The nanobody covers a patch near the C-terminus of glycine cleavage system H protein, made of a helix and the loop leading into it, with another loop from earlier in the chain alongside.

The target sequence is: MASIARCLRSARPAVAPILPRPAPALATARFGAIRRFSATAQNPIKRYTKYHEWIDISADKKTGVIGISEYAAEALGDVVYVELPEVGKAVQQGDTVGAVESVKSAADINSPVSCKVTHVNQLLEEAPGTINKVPEDDSHGGGWVAKVEVDEQGIKDLDSLMDAEAYKAFTATEEH

The starting nanobody is: EVQLVESGGGLVQAGGSLRLSCVASGIFYEDSVFAWYRQPPGNERDWVATISLKKAVLADSVKGRFTVSRDNAKNTLYLQMNSLEPEDTATYYCWDIFRTIWGQGTLVTVSS

Folding the sequences together gives this model.
Amino acid sequence: MASIARCLRSARPAVAPILPRPAPALATARFGAIRRFSATAQNPIKRYTKYHEWIDISADKKTGVIGISEYAAEALGDVVYVELPEVGKAVQQGDTVGAVESVKSAADINSPVSCKVTHVNQLLEEAPGTINKVPEDDSHGGGWVAKVEVDEQGIKDLDSLMDAEAYKAFTATEEH
Amino acid sequence: EVQLVESGGGLVQAGGSLRLSCVASGIFYEDSVFAWYRQPPGNERDWVATISLKKAVLADSVKGRFTVSRDNAKNTLYLQMNSLEPEDTATYYCWDIFRTIWGQGTLVTVSS
């Protein structure tokens, strides 16, 4: 039972290790492409917590995918174990749904919103390092952690989360 | 219970300046991170600036024209807006990221 790893994170809620800020890939990638013909109103809605989780929510806001950010994955270093969430578990915003352990440290994965876990990424049991390689990829073979059903409170919870641009600024204010 | 109250909005001609204030009631966490957002009429909220104790970051669209500061002794955040353009017309909100609290907003209208 690796219970001790979960205590390492509780001392300070807003601890961000020193990380080199990657090139502004999110902003650059979005504006580097010509988007005149992109008429899709149902763009992915991606939100980030102050504890470095993300949720990518469906256009109808009924479902979502949860993982940890690239910033967090770099801070953790080589991930060696993932405690996957329990399918069927209902949680509130901020409740722990799982954990990530690396060679250097461990961190809880907290739910970004009120929701119910429907699927977990079983690839991470055999290949936890996928989180380091593609932490924000919510497709098959990506480093996502769980899929969820978002409830009405969870839709309201989105207002307390950062979009990608705000999250990048947030991590930049924590570097030094 | 913490509340954020914005003020200083109003009508201004293009090229003018305004300073917005956001006063926090209750405990003002010095290590908290605060943001300014704006919501143009009929549009979604846009991020404007973020400030911690150590550093401030502004959106590219306002960089060079806006500055953000904080006075912890007065529990107040400021957004200094210079060289205002009609596109800056919006309701401006402050946000305490760590407490996840929004203010009620203050309307800024920039006339051409």

All structures and binding outcomes here are computed predictions, and none comes from an assay. Numbering runs sequentially along each chain rather than by an antibody scheme.

At the start, the nanobody's Trp47 and CDR2 lie along the target helix from Glu165 to Thr173, while CDR3 covers target Ser160, Met162 and Phe170. Each design is compared with the baseline, the best design so far.

We begin with F98I in CDR3, where Phe98 rests against target Lys50 and Phe170 and hydrogen-bonds to Lys50 through its backbone. Following F98I, predicted binding is enhanced, and this becomes the baseline. Ile98 keeps the hydrogen bond and the Phe170 contact in a shifted pose. The ring seems dispensable, though the contacts do not explain the gain.

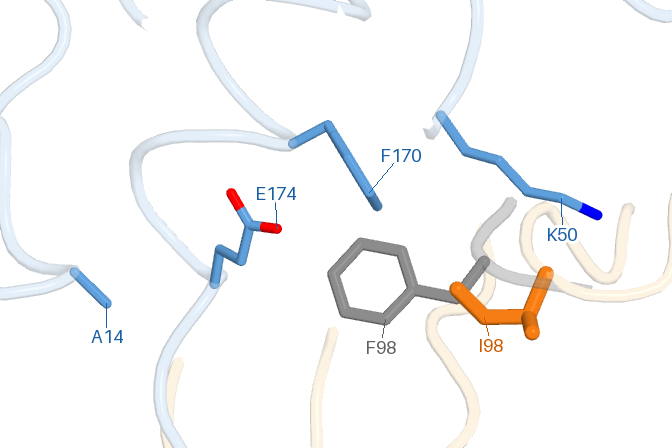
F98I near target Lys50 and Phe170, with the old side chain gray, the new one orange and target residues blue. These views use one predicted model apiece and draw its polar contacts as dashes; some don't hold up in repeat predictions, and the text doesn't count them.

K55F+V57K changes CDR2, where Lys55 touches target Thr173 and forms a salt bridge with Glu175, and Val57 sits on Ala169. With this pair, predicted binding weakens sharply, and the nanobody cannot be placed reliably. Losing the salt bridge or forcing a charge against an alanine could each be responsible.

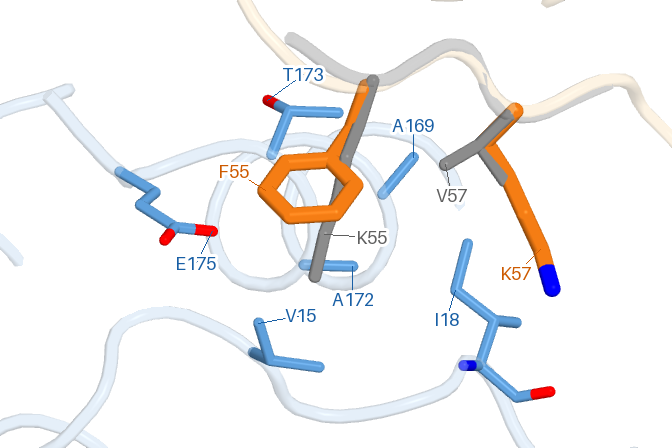
K55F+V57K laid onto the earlier pose, near target Ala169, Thr173 and Glu175.

V33P+I97W replaces Val33 of CDR1 and Ile97 of CDR3, which both touch target Phe170, with Ile97 also reaching Met162. For predicted binding, the combination is very harmful, leaving no trustworthy pose. Proline may distort the backbone, or tryptophan may overfill the hydrophobic patch.

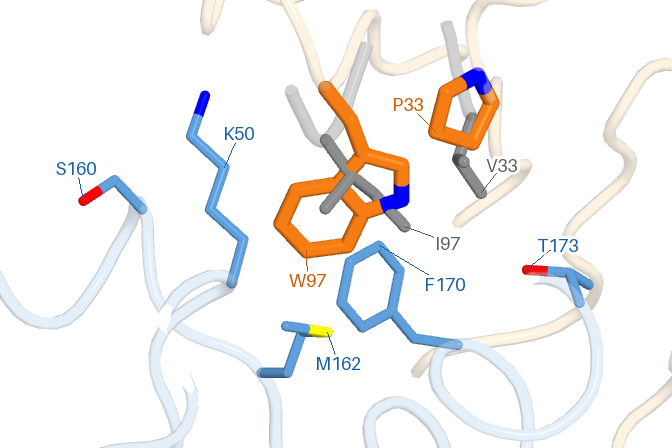
V33P+I97W near target Met162 and Phe170.

V33A alters the same CDR1 contact with target Phe170 on its own. The prediction places it below the baseline. Ala33 still reaches the ring, but probably buries less of it than valine does.

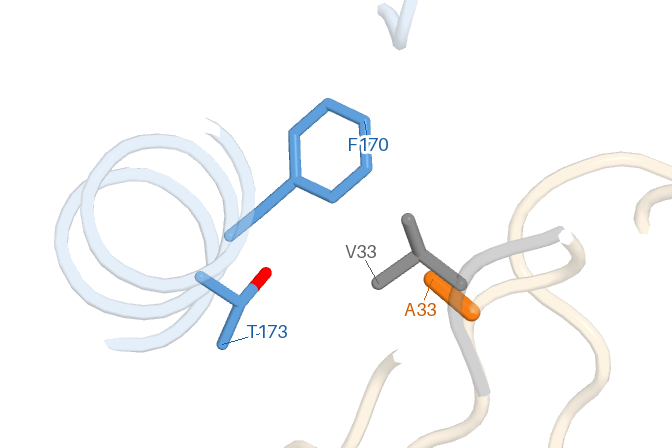
V33A beside target Phe170 and Thr173.

In K54N+I97L, CDR2's Lys54 starts against target His176, and Ile97 spans Met162 and Phe170. Once the pair is introduced, the modelled interaction weakens. Asn54 makes no lasting contact, Leu97 keeps only Met162, and the nanobody's Trp102 loses its hydrogen bond to the backbone of target Asp159. Leucine's different branching may fit less well, but either substitution could carry the cost.

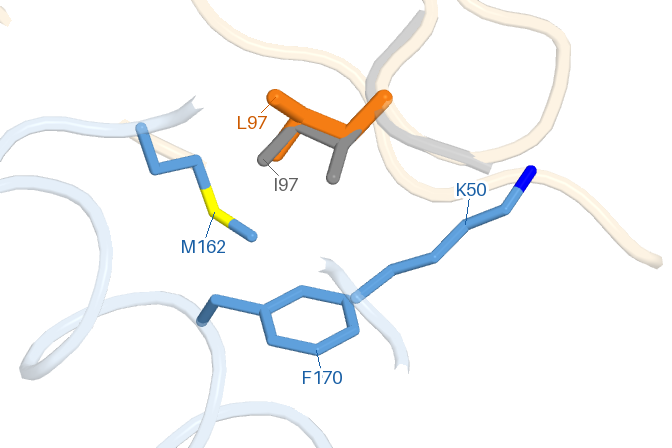
I97L near target Met162 and Phe170.

I97T changes only the isoleucine between target Met162 and Phe170. Following this substitution, predicted binding is reduced. Thr97 touches both, but the nanobody's Trp95 loses target Leu161 and its Ile98 loses Phe170. A smaller, polar side chain probably supports this greasy cluster poorly.

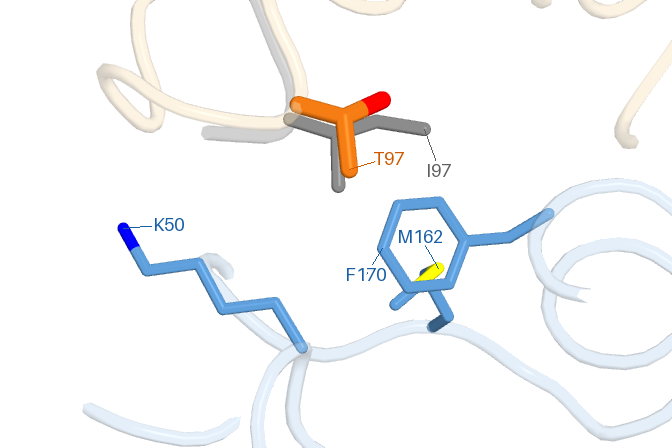
I97T near target Met162 and Phe170.

S52I+V57T returns to CDR2, where Ser52 touches target Thr173 and hydrogen-bonds to its backbone, and Val57 covers Ala169. With these two, predicted binding drops steeply, and no dependable pose emerges. Isoleucine cannot make serine's hydrogen bond and threonine adds polarity to a nonpolar contact, so both are suspects.

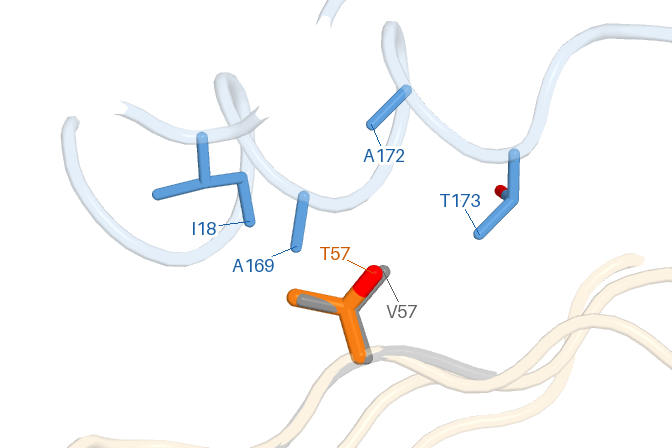
V57T laid onto the earlier pose, near target Ala169 and Thr173.

S52R replaces that same serine at target Thr173 by itself. For predicted binding it is beneficial, and it joins F98I in the baseline. Arg52 hydrogen-bonds to the backbone of target Phe170 and to both the backbone and side chain of Thr173, and lies against Glu174. Elsewhere, the nanobody's Tyr37 gains a hydrogen bond to target Asp163, Thr50 meets Ala169, and Val57 meets Thr173. The guanidinium group likely suits the exposed carbonyls at the end of the helix.

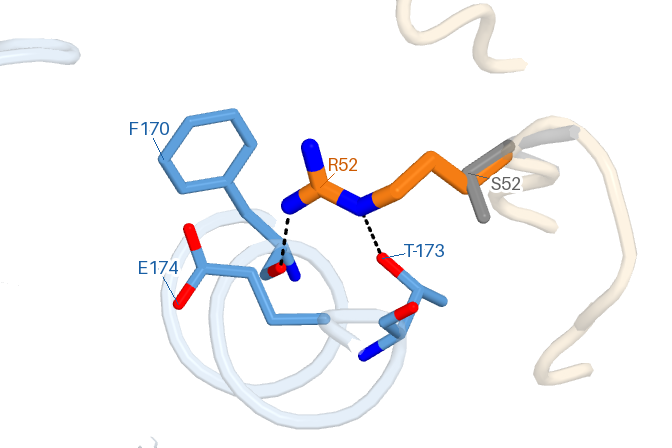
S52R near target Phe170, Thr173 and Glu174, with the old binder laid onto the new pose.

L53D+I98D replaces CDR2's Leu53, which has no stable target contact, and Ile98, which touches target Phe170 and bonds to Lys50 through its backbone. The pair is predicted to rank above the baseline, and both are kept. Asp53 stays off the target, and Asp98 retains only the backbone bond. The nanobody's Lys54 also loses target Glu175, and Val57 loses Thr173. The contacts alone do not explain the gain, but an acid may suit the neighbouring target Lys50, and later models show a salt bridge there.

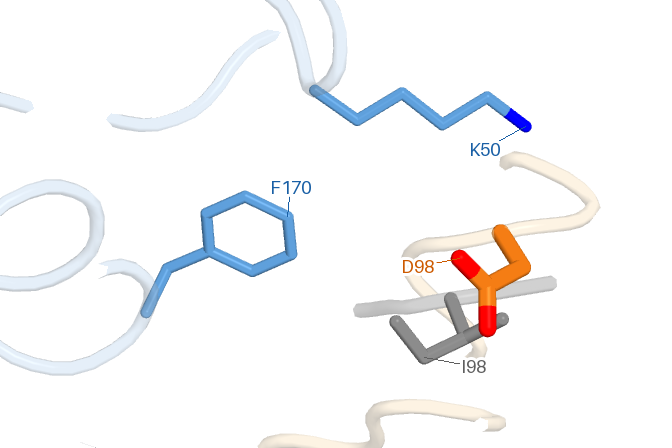
I98D near target Lys50 and Phe170.

D31E+D98N changes CDR1's Asp31, which has no regular target partner, and Asp98, with its backbone bond to target Lys50. Once both are introduced, the predicted interaction weakens. Glu31 finds no partner and Asn98 keeps the bond. Losing the negative charge beside the lysine is a plausible cause, although D31E may contribute.

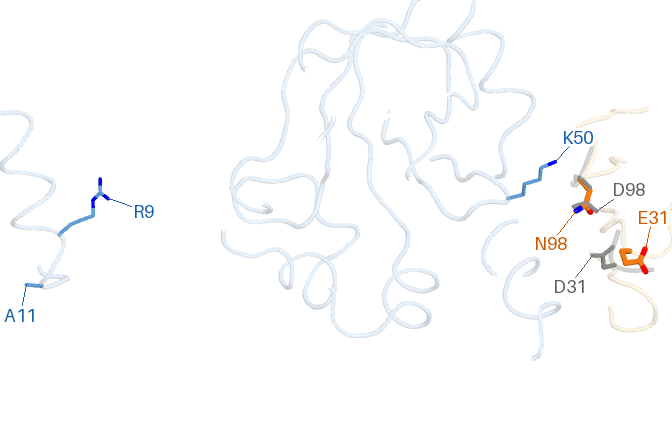
D31E+D98N with target Arg9, Ala11 and Lys50.

R52K swaps the arginine that hydrogen-bonds to target Phe170 and Thr173, touches Glu174 and lies near the like-charged Arg9. Following R52K, predicted binding is reduced. The pose shifts, and Lys52 touches Thr173 and forms a salt bridge with Glu174 but lacks arginine's bonds to Phe170 and Thr173. Positive charge alone seems insufficient here.

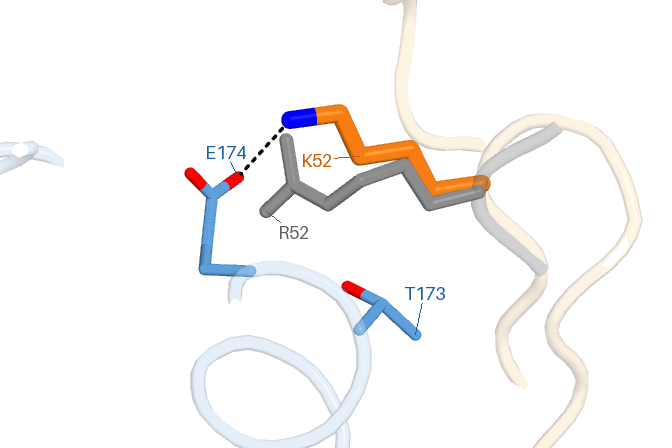
R52K near target Thr173 and Glu174, with the old binder laid onto the new pose.

For K55R+V57T, Lys55 now lies against target Thr173 and His176, hydrogen-bonding to His176 and the backbone of Ala172, while Val57 remains on Ala169. With this pair, predicted binding weakens greatly. Arg55 keeps only the Thr173 contact, and Thr57 still meets Ala169. The lost hydrogen bonds may matter, but so may V57T, which also appeared in an earlier steep drop.

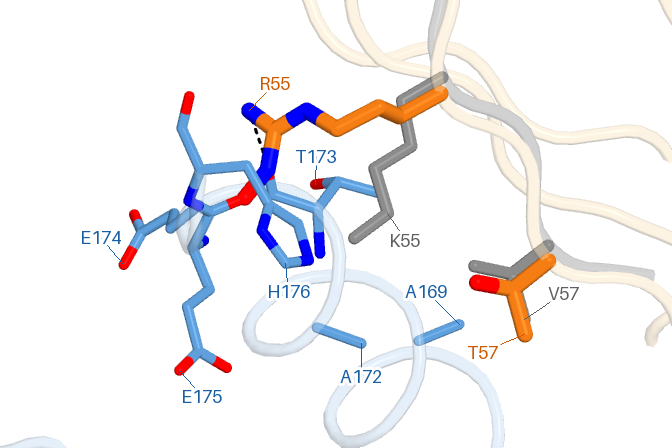
K55R+V57T near target Ala169, Ala172, Thr173 and His176.

F28P+R99T alters Phe28 in CDR1 and Arg99 in CDR3, neither of which consistently touches the target. For predicted binding the pair is beneficial, and both enter the baseline. The new residues also stay clear of the target, so contacts offer no explanation. An effect on loop conformation is possible.

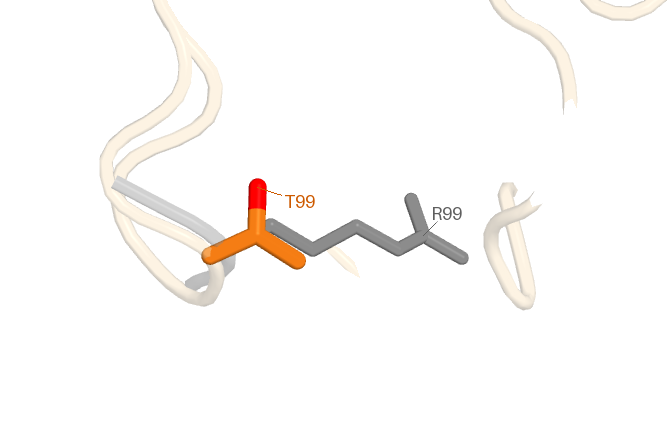
R99T, with no target residue close enough to be drawn.

V33W revisits the valine on target Phe170. The prediction puts it below the baseline. Trp33 reaches target Arg9, Phe170 and Glu174 and hydrogen-bonds to Thr173, but the nanobody's Arg52 loses its hold on Phe170 and Thr173. The indole seems to displace a more valuable neighbour, and together with V33A this suggests that valine is about the size that fits.

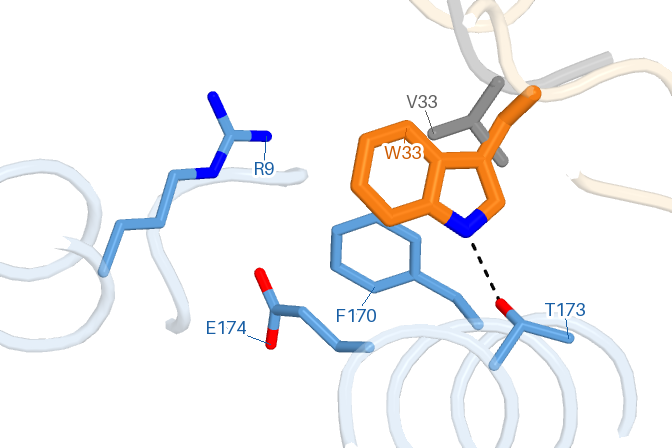
V33W among target Arg9, Phe170, Thr173 and Glu174.

Y29F+T100G changes CDR1's Tyr29, which has no persistent target contact, and CDR3's Thr100, which rests on target Ser160. Once they are introduced, the predicted interaction persists essentially unaltered, and the baseline stays. Phe29 remains off the target and Gly100 only grazes Ser160, while the nanobody's Arg52 gains packing against target Phe170. The threonine contact may be worth little, or its loss may be offset.

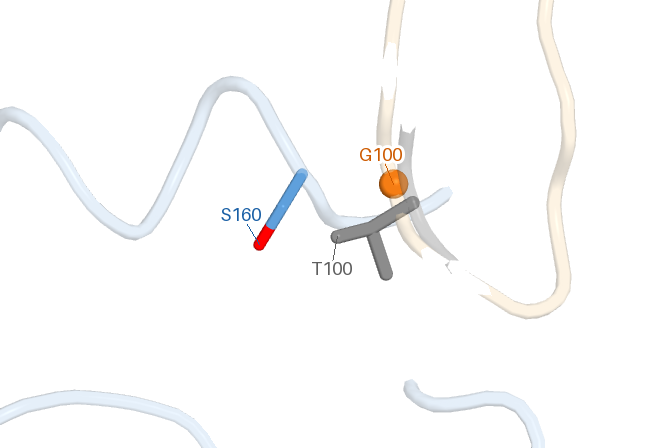
T100G beside target Ser160.

T100R replaces the same threonine on target Ser160. Following T100R, predicted binding is reduced. Arg100 still touches Ser160, so the contacts give no clear reason, though a long, charged side chain may be harder to accommodate than a small one.

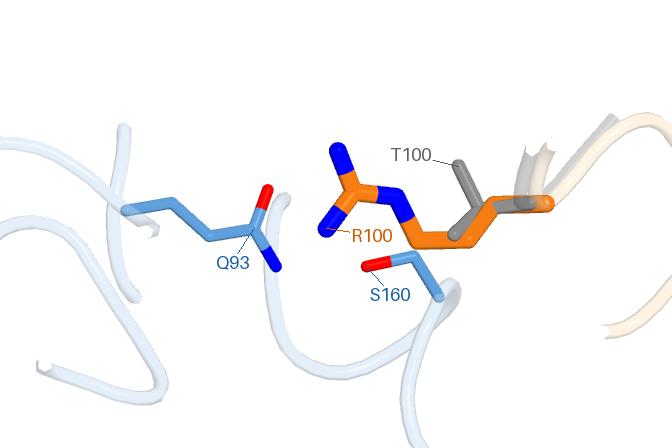
T100R with target Gln93 and Ser160.

In T50P+D98N, CDR2's Thr50 lightly brushes target Ala166, Ala169, Phe170 and Thr173, while Asp98 holds target Lys50 by a backbone bond and a salt bridge. With this pair, predicted binding falls sharply, and the pose becomes unreliable. Proline may disrupt the strand facing the helix, and asparagine cannot form the salt bridge, but their shares are unresolved.

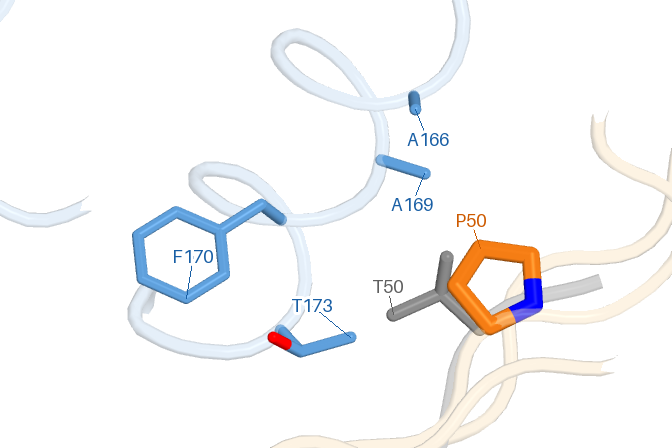
T50P laid onto the earlier pose, near target Ala166, Ala169, Phe170 and Thr173.

The best design overall carries F28P+S52R+L53D+F98D+R99T. It is predicted to bind far better than the start, with a confidently modelled interface.

Its sequence is: EVQLVESGGGLVQAGGSLRLSCVASGIPYEDSVFAWYRQPPGNERDWVATIRDKKAVLADSVKGRFTVSRDNAKNTLYLQMNSLEPEDTATYYCWDIDTTIWGQGTLVTVSS

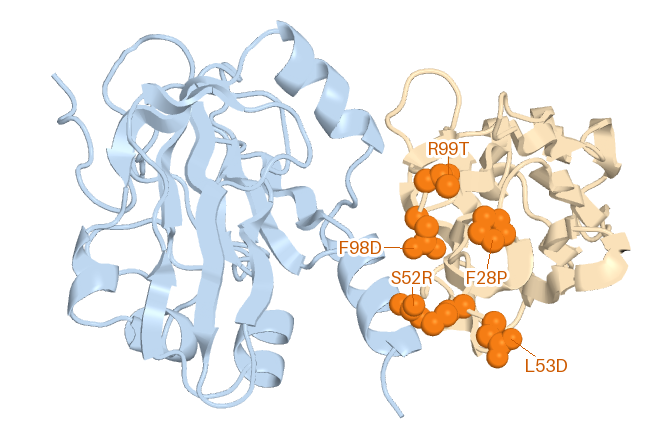
The final complex, with the target pale blue, the binder pale orange and side chains that differ from the start as orange spheres.

For this target, the predictions favor a snug hydrophobic centre with polar contacts around it. Binder positions 33 and 97 want medium, branched, nonpolar side chains, with valine on target Phe170 and isoleucine spanning Met162 and Phe170. The nanobody's Trp95 covers target Ser160 to Met162, and Trp47 and Val57 lie along the helix around Ala169. Its Tyr37 bonds to target Asp163 and Trp102 to the backbone of Asp159, though neither these two nor Trp47 and Trp95 were varied.

At the end of the helix, the models favor arginine at binder position 52, hydrogen-bonding to target Phe170 and Thr173 and pairing with Glu174. Lys55, bonded to the backbone of target Ala172, and Val57 are best retained, although they were only changed in pairs. Aspartate at binder position 98 appears to suit target Lys50, again on paired evidence, and position 100 seems to prefer a small residue.

The predictions argue against shrinking or enlarging Val33, making position 97 polar, exchanging Arg52 for lysine, or placing arginine at 100. Proline at binder position 33 or 50 also deserves caution, as does any bulk that wins new contacts at the expense of Arg52's hydrogen bonds.